An arginine at the end of a short loop, offering both a charged side chain and backbone groups for hydrogen bonding, is the most distinctive residue of this site on a pyridoxamine 5'-phosphate oxidase N-terminal domain-containing protein from Desulfobacterales. The binder is an antibody Fv, numbered sequentially along each chain. All structures and effects reported here come from computer prediction, not experiment.

Target sequence: MFLISHQLKDFISQIKPAMVATADKTGRPNVSPKGSLRVLDEHHLLFADLRSPITTNNLKENPYLSMIGFDPATRTGWRIWGKAVEITDSGGLYDRLRDEYAAKGKVNYAIKVLVEKGMIF

Starting design: VH: QVQLVQSGAEVKKPGSSVKVSCKASGGTLSDNPVSWVRQAPGQGLEWMGWIYLFYGRTNYAQKFQGRVIITADESSNTAYMELNSLKSEDTAVYYCAKLRLIPLGSDPLAGTYVFDIWGQGTMVTVSS VL: DIVLTQTPLSLPVSLGDQASISCRSSQSLEYSDGENLLHWYLQKPGQSPKLLIYKASNRASGVPDRFSGSGSGTDFTLKISRVEAEDLGVYFCSQPGVLLRYTFGAGTKLELK

The two are predicted to dock like this:
């Protein structure tokens, strides 16, 4: 099981937004920015779906995703590959995201990601 | 060839501020980050922050956040570091340095920066 | 933040000796494609620091081949095959950190016995 290092956590936390790539079952791709991404624990990331129905719909039928964050000034970034292991509209993780984003809009889903591989560059 | 020339030595009282200048010749400051690094007498190097004028961005070490202001003036090709609320432990030589990008292997956009060209240093002494 | 620990802090030598300086990082400095972003600087007495080795093992322009860097991940070494008088000074390892938030090792002073 891949372990998110302290350095990778720092890169993910400080280099935003994350560009999240998903695909439907036929392989049709989608990419969208996610400002809500955070490291949940040493194996998982968490993000909110506020206005990304294609991302969430893709993950419901094809759980695999990848993400990149890049800072053009410093020429550094991070990448991860993983899969959505929870897509929920209720429960503790969802409730926390809903409360955090209440002023910005309706949170449709909380999406928990198991990281399978990651790197910094 | 780029050269960085810093302002002269300063003696300051505790509680005051200092503003050190770093003027480039033979090239521009705006095309790479300019970093400030200090060295207390007999001690090692301590990174303070950088400015990247092309991107309009600064970044400061947590230790100096709230006390340091790094600016640059493109028309005079000069960077500045201002350190406020001086204490005796701020006695040090202050260096500016222009960074240089070294590309990473196969990724044409990714890189690392090294401290390439350094100013001569400015001694700032803080004493009552 | 990443901590760089240099050993020894002082290295007394005779001219012509082989010298070896260690830098250990609290976290891996390996980036994509196996690149290790650990740099070495030399500060001669009374001078500003100067780049010596970049990306663990690459000599900067004008650096003699008696200097070599090696290592990966968390453990790095700088070697001088035959110390000359111009090599005396303080050696610092450094890493760029997230968003260029640099850290330096405490330094290793190479000095005559």

The site comprises a helix carrying Gln7, Asp10, Phe11 and Gln14, the stretch from Phe70 to Thr76 that includes the loop and Arg75, and the terminal strand from Met119 to Phe121. Initially, the heavy chain meets the loop and Phe121, while the light chain reaches all three parts. Each candidate is compared with the parent, the best design up to that point.

## Candidate 1: light-chain Val98

With proline in place of light-chain Val98, in CDR-L3, the candidate ranks worse. Proline keeps valine's contacts with target Asp10, Phe11 and Gln14 and adds Ile15. Light-chain Leu99 and Arg101 gain hydrogen bonds to target Thr76 and Gln14, respectively, but Leu99 leaves Thr74. Proline's rigid ring may reshape the loop at a cost that the new contacts do not repay.

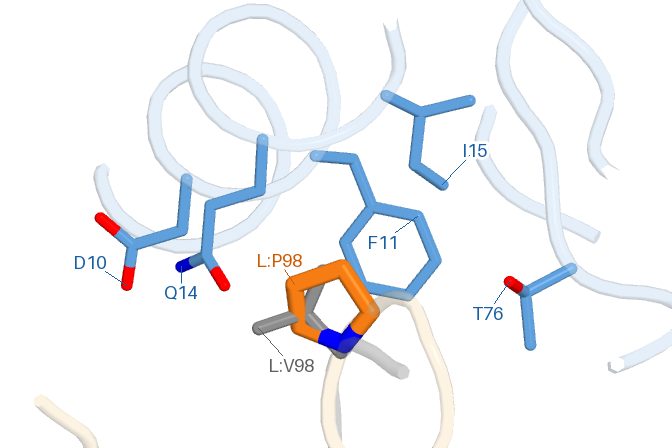
Proline in place of light-chain Val98 near target Asp10, Phe11, Gln14, Ile15 and Thr76, with the old side chain gray, the new one orange and target residues blue. Throughout, dashed lines are the polar contacts of just the one model drawn; the text counts only contacts that most of the models share.

## Candidate 2: heavy-chain Gly111 and light-chain Gly97

Histidine in place of both heavy-chain Gly111 (CDR-H3) and light-chain Gly97 (CDR-L3) sends computed binding sharply down. In the parent, Gly111 forms a hydrogen bond with target Arg75, backbone to backbone, while Gly97 has no consistent target partner. The candidate cannot be placed reliably on the target. Either glycine may provide room or flexibility that histidine removes.

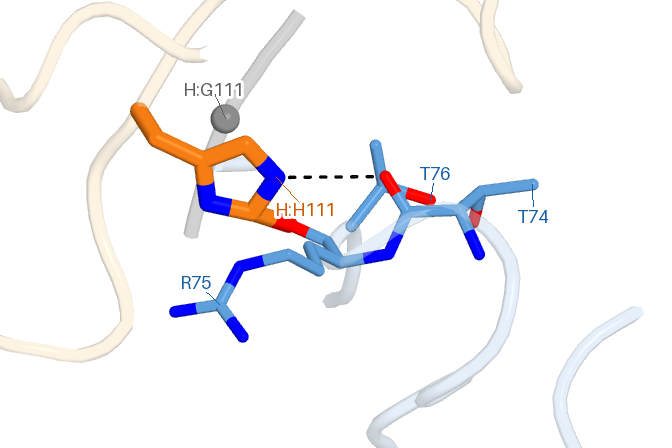
Histidine in place of heavy-chain Gly111, with target Thr74, Arg75 and Thr76.

## Candidate 3: heavy-chain Leu101 and Leu109

Asparagine in place of heavy-chain Leu101 and proline in place of heavy-chain Leu109 leave the ranking essentially unchanged. Both CDR-H3 positions now only graze target Arg75, where Leu101 had side-chain contact and Leu109 a backbone hydrogen bond. Heavy-chain Pro108 gains contact with target Phe121, which may offset those losses.

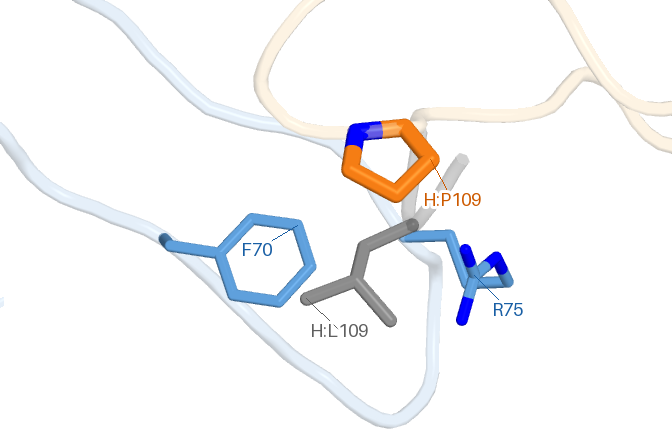
Proline in place of heavy-chain Leu109, with target Phe70 and Arg75.

## Candidate 4: heavy-chain Leu109 and light-chain Leu100

The candidate with phenylalanine in place of both heavy-chain Leu109 and light-chain Leu100 ranks far worse. The parent's Leu109 bonds to target Arg75 through its backbone, and Leu100, in CDR-L3, rests against target Thr74. No dependable binding arrangement is predicted for the candidate. The larger rings may crowd the target loop, although neither mutation can be blamed individually.

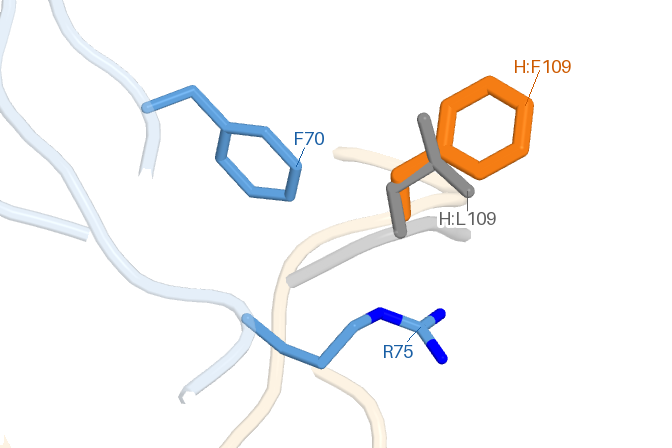
Phenylalanine in place of heavy-chain Leu109, with target Phe70 and Arg75.

## Candidate 5: heavy-chain Tyr113

Phenylalanine in place of heavy-chain Tyr113, in CDR-H3, leaves computed binding about level. The ring still lies against target Thr74 and Arg75, but the hydrogen bond to the Ala73 backbone disappears with the hydroxyl. That bond apparently contributes little, perhaps because water can satisfy the same groups.

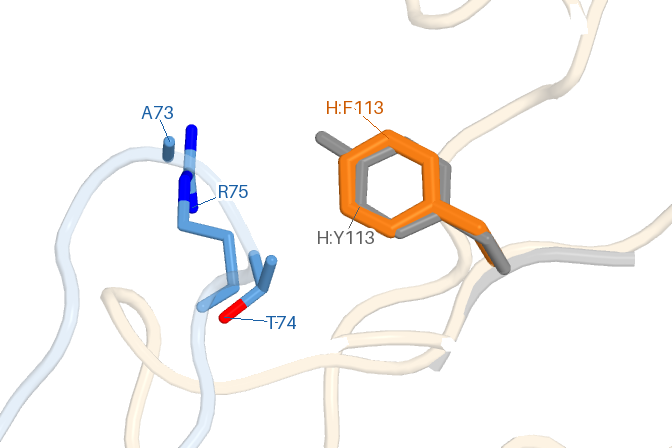
Phenylalanine in place of heavy-chain Tyr113, with target Ala73, Thr74 and Arg75.

## Candidate 6: light-chain Tyr31 and Ser32

Computed binding drops steeply with glutamate in place of light-chain Tyr31 and isoleucine in place of light-chain Ser32. In the parent's CDR-L1, Tyr31 covers target Phe11, Ile120 and Phe121, and Ser32 pairs its backbone with that of Ile120. The candidate's position on the target becomes uncertain. A charge on this hydrophobic patch is a plausible cause, but the branched isoleucine could also disturb the backbone pairing.

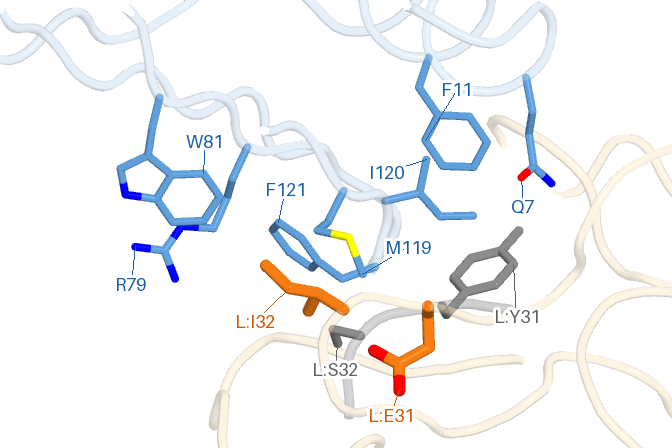
Glutamate and isoleucine in place of light-chain Tyr31 and Ser32, with target residues including Phe11, Met119, Ile120 and Phe121.

## Candidate 7: heavy-chain Leu104

With tyrosine in place of heavy-chain Leu104, the candidate ranks better. Both side chains reach from CDR-H3 to target Phe121, so the partner is unchanged. A broad aromatic ring probably fits against the phenylalanine more fully than leucine does. This candidate becomes the parent.

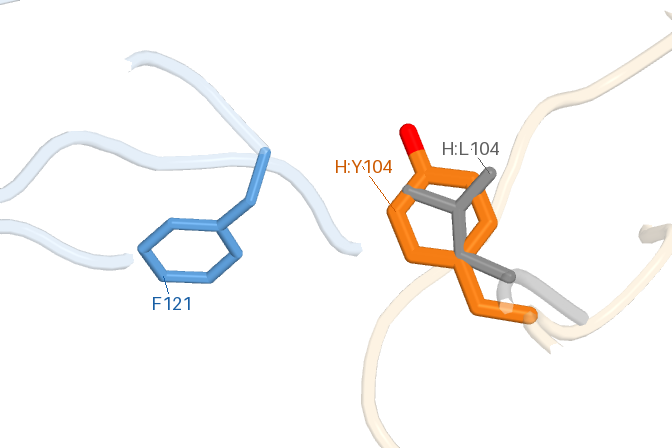
Tyrosine in place of heavy-chain Leu104, with target Phe121.

## Candidate 8: heavy-chain Tyr113 and light-chain Tyr31

Asparagine in place of heavy-chain Tyr113, together with proline in place of light-chain Tyr31, ranks far worse. Asn113 only brushes target Thr74, giving up Ala73 and Arg75. Pro31 retains just a faint contact with target Ile120 and loses Phe11 and Phe121. Two separate patches are uncovered at once, so the share due to each mutation is unknown.

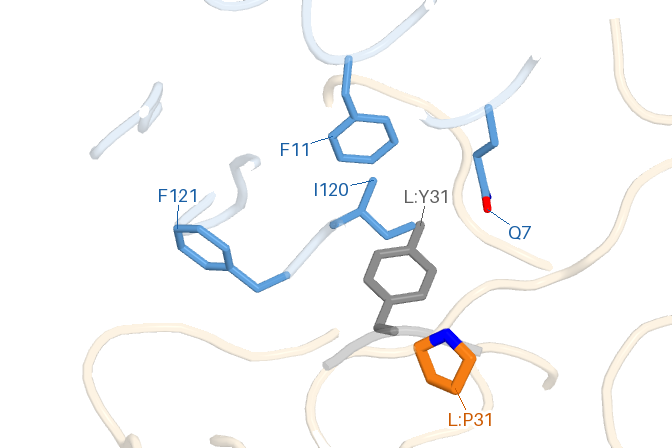
Proline in place of light-chain Tyr31, with target Gln7, Phe11, Ile120 and Phe121.

## Candidate 9: heavy-chain Tyr52

Lysine in place of heavy-chain Tyr52, in CDR-H2, lowers computed binding greatly. Tyrosine sits against target Ala73, whereas the lysine candidate has no trustworthy predicted placement. A flexible, charged chain is probably a poor substitute for a flat ring over this small nonpolar residue, and the tyrosine may also support the surrounding antibody loops.

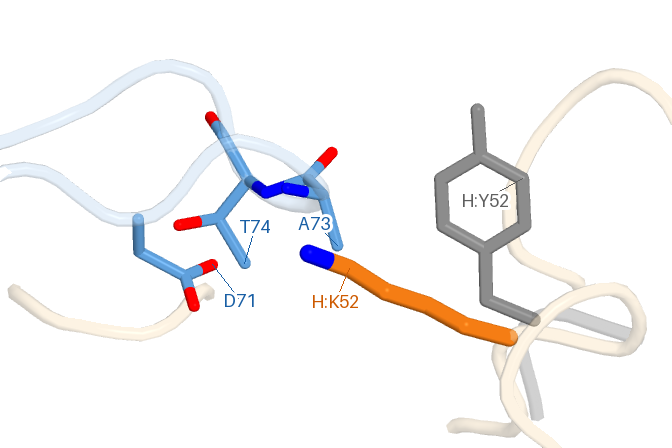
Lysine in place of heavy-chain Tyr52, laid onto the parent's pose, with target Asp71, Ala73 and Thr74.

## Candidate 10: light-chain Tyr31

The candidate carrying serine in place of light-chain Tyr31 ranks far worse. Serine scarcely reaches target Ile120 and Phe121 and misses Phe11 altogether. This single mutation suggests that the patch needs a large ring to span it, consistent with candidates 6 and 8, which also lack the tyrosine.

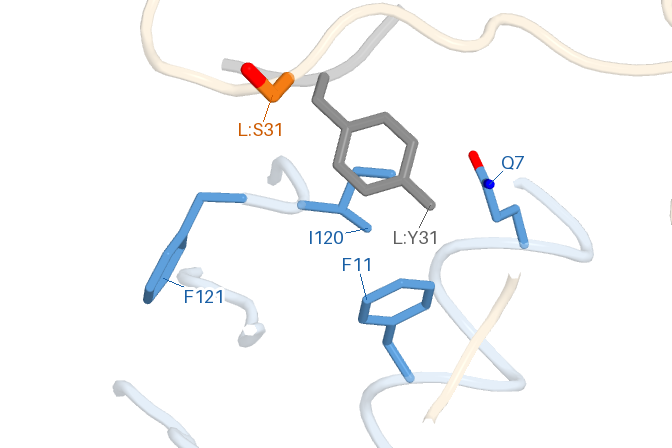
Serine in place of light-chain Tyr31, with target Gln7, Phe11, Ile120 and Phe121.

## Candidate 11: heavy-chain Gly111 and light-chain Ser32

Computed binding goes down with histidine in place of heavy-chain Gly111 and tyrosine in place of light-chain Ser32. Tyr32 preserves the backbone bond to target Ile120 and adds contact with Met119. His111 and heavy-chain Leu109, however, both lose their backbone bonds to target Arg75. Leu109 takes over from heavy-chain Ala110 at target Phe121, and light-chain Val98 leaves target Asp10. The pattern suggests a displaced CDR-H3, though the two mutations are not separated.

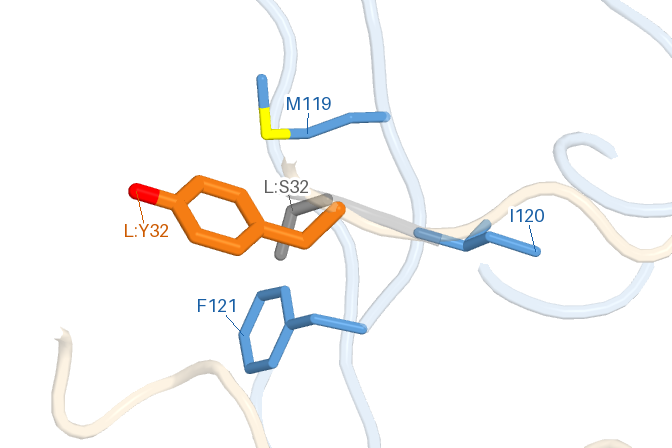
Tyrosine in place of light-chain Ser32, with target Met119, Ile120 and Phe121.

## Candidate 12: heavy-chain Gly111

With aspartate in place of heavy-chain Gly111, the candidate ranks far worse. Aspartate forms a salt bridge with target Arg75, but the backbone bonds to that residue from heavy-chain positions 111 and 109 vanish. Heavy-chain Tyr104 and Ala110 also leave target Phe121, which Leu109 now contacts. Together with both histidine candidates, this suggests that CDR-H3 needs glycine to lie close to the target, and that pairing charges cannot compensate.

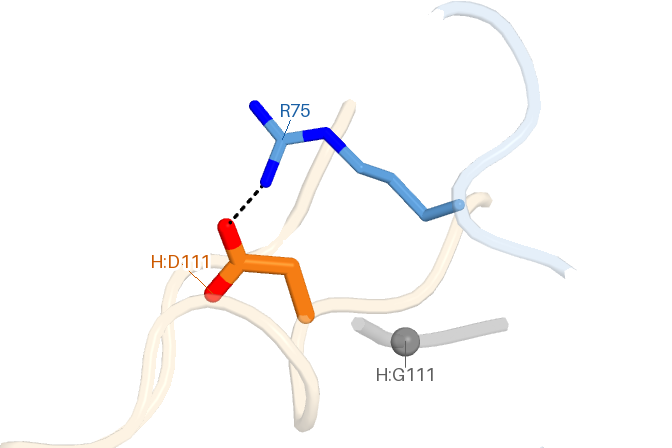
Aspartate in place of heavy-chain Gly111, with target Arg75.

## Candidate 13: heavy-chain Leu101 and Ala110

Tryptophan in place of heavy-chain Leu101 and glutamine in place of heavy-chain Ala110 bring computed binding down. Tryptophan maintains contact with target Arg75, but glutamine does not keep alanine's hold on target Phe121. Heavy-chain Tyr104 also loses Phe121, and the parent's backbone bonds from heavy-chain Pro108 and Leu109 to Arg75 disappear. Added bulk at either position may push CDR-H3 out of place.

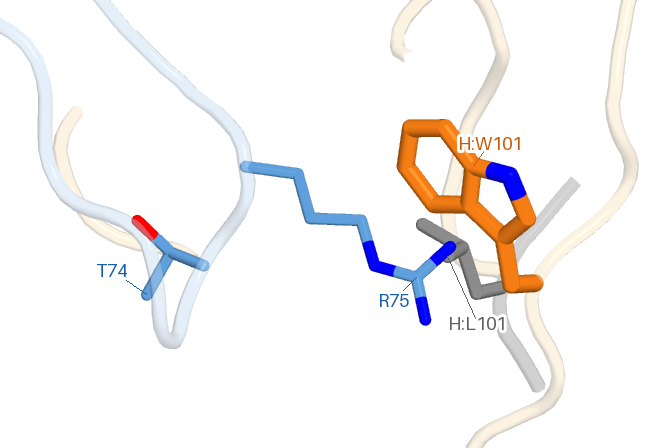
Tryptophan in place of heavy-chain Leu101, with target Thr74 and Arg75.

## Candidate 14: heavy-chain Tyr104

Isoleucine in place of heavy-chain Tyr104 ranks worse. Where tyrosine lies against target Phe121, isoleucine makes only marginal contact. Tyrosine thus outranks both aliphatic residues at this position, which points to the value of its reach or its aromatic face.

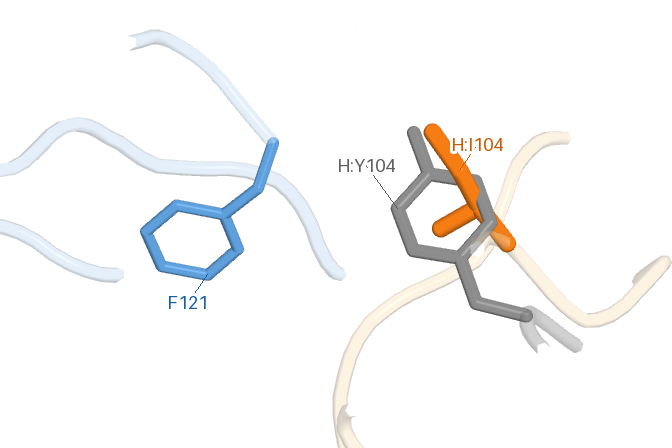
Isoleucine in place of heavy-chain Tyr104, with target Phe121.

## Candidate 15: heavy-chain Tyr113

The ranking holds roughly steady with arginine in place of heavy-chain Tyr113. Arginine exchanges the ring's contacts with target Thr74 and Arg75 for hydrogen bonds to the backbone of both Ala73 and Thr74, where tyrosine bonds only to Ala73. It also brings a positive charge near Arg75, and the gains and penalties may cancel.

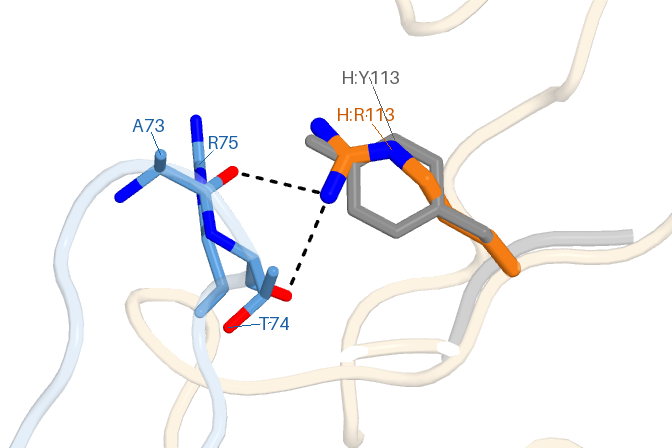
Arginine in place of heavy-chain Tyr113, with target Ala73, Thr74 and Arg75.

## Candidate 16: light-chain Ser28

Computed binding goes down with alanine in place of light-chain Ser28, in CDR-L1. Both residues make only glancing contact with target Gln7, so the contacts do not explain the result. The serine hydroxyl may help to shape the antibody loop.

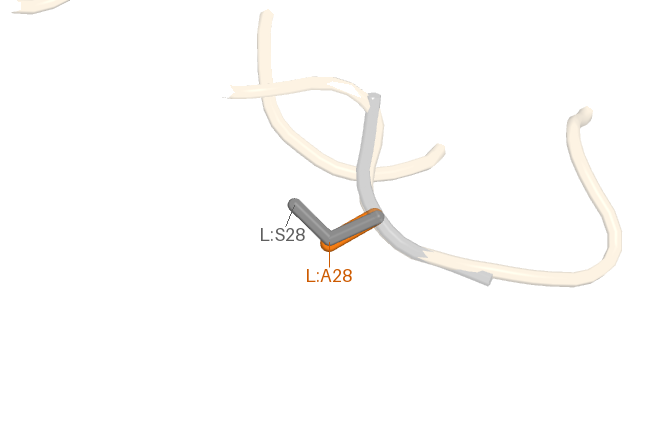
Alanine in place of light-chain Ser28, with no target residue close enough to be drawn.

## Candidate 17: heavy-chain Pro108 and Tyr113

With glutamine in place of heavy-chain Pro108 and phenylalanine in place of heavy-chain Tyr113, the candidate ranks better. Gln108 loses proline's backbone bond to target Arg75 and has no regular target partner. Phe113 stays against target Thr74 and Arg75 without the bond to Ala73. These losses do not explain the gain. Phe113 alone is neutral in the starting design, which hints that removing proline relaxes CDR-H3, but Gln108 is never tested alone. Both mutations are carried forward.

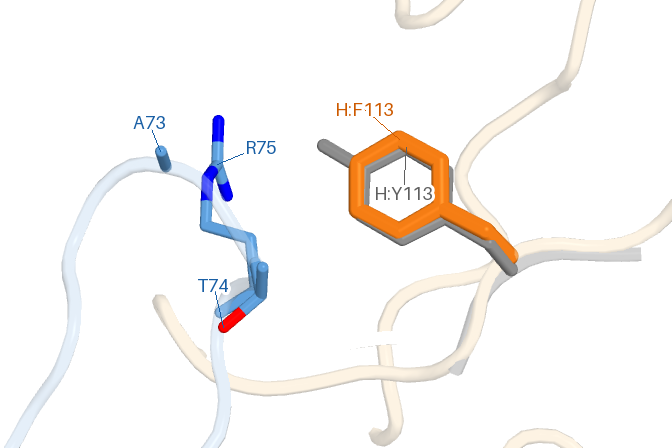
Phenylalanine in place of heavy-chain Tyr113, with target Ala73, Thr74 and Arg75.

## The final design and what the target favors

Candidate 17 is the best design overall. It differs from the start by heavy-chain Tyr104, Gln108 and Phe113, ranks far better, and has a confidently predicted interface.

Final design: VH: QVQLVQSGAEVKKPGSSVKVSCKASGGTLSDNPVSWVRQAPGQGLEWMGWIYLFYGRTNYAQKFQGRVIITADESSNTAYMELNSLKSEDTAVYYCAKLRLIPYGSDQLAGTFVFDIWGQGTMVTVSS VL: DIVLTQTPLSLPVSLGDQASISCRSSQSLEYSDGENLLHWYLQKPGQSPKLLIYKASNRASGVPDRFSGSGSGTDFTLKISRVEAEDLGVYFCSQPGVLLRYTFGAGTKLELK

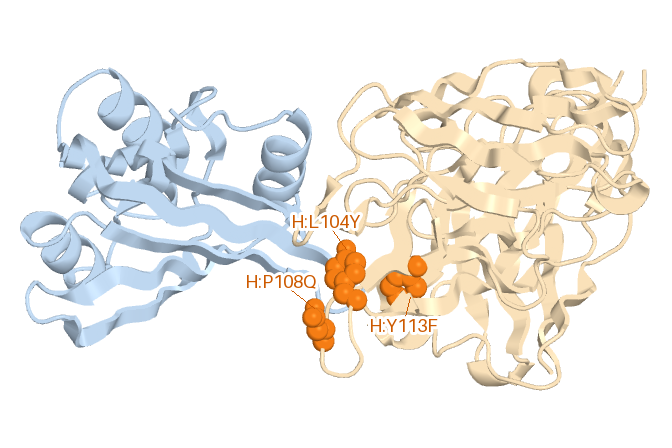
The whole final complex, with the target pale blue, the binder pale orange and side chains that differ from the start as orange spheres.

The predictions favor aromatic cover for the target's hydrophobic residues: light-chain Tyr31 across Phe11, Ile120 and Phe121, heavy-chain Tyr104 against Phe121, and heavy-chain Tyr52 over Ala73. At target Arg75 they favor a close backbone approach, with glycine at heavy-chain position 111. Heavy-chain position 113 is more permissive, accepting tyrosine, phenylalanine or arginine. On the light chain, valine is preferred to proline at position 98, against the target helix, and serine to alanine at position 28.

The final model also retains a salt bridge from heavy-chain Arg57 to target Asp71 and a backbone bond from light-chain Ser32 to target Ile120, though neither is tested in isolation.

The predictions disfavor replacing the tyrosines at light-chain position 31 and heavy-chain positions 52 and 104 with the non-aromatic residues tried. Paired mutations also caution against added bulk around target Thr74 and Arg75. Above all, they argue against gaining a salt bridge or extra hydrogen bonds at the expense of the antibody loops' existing fit.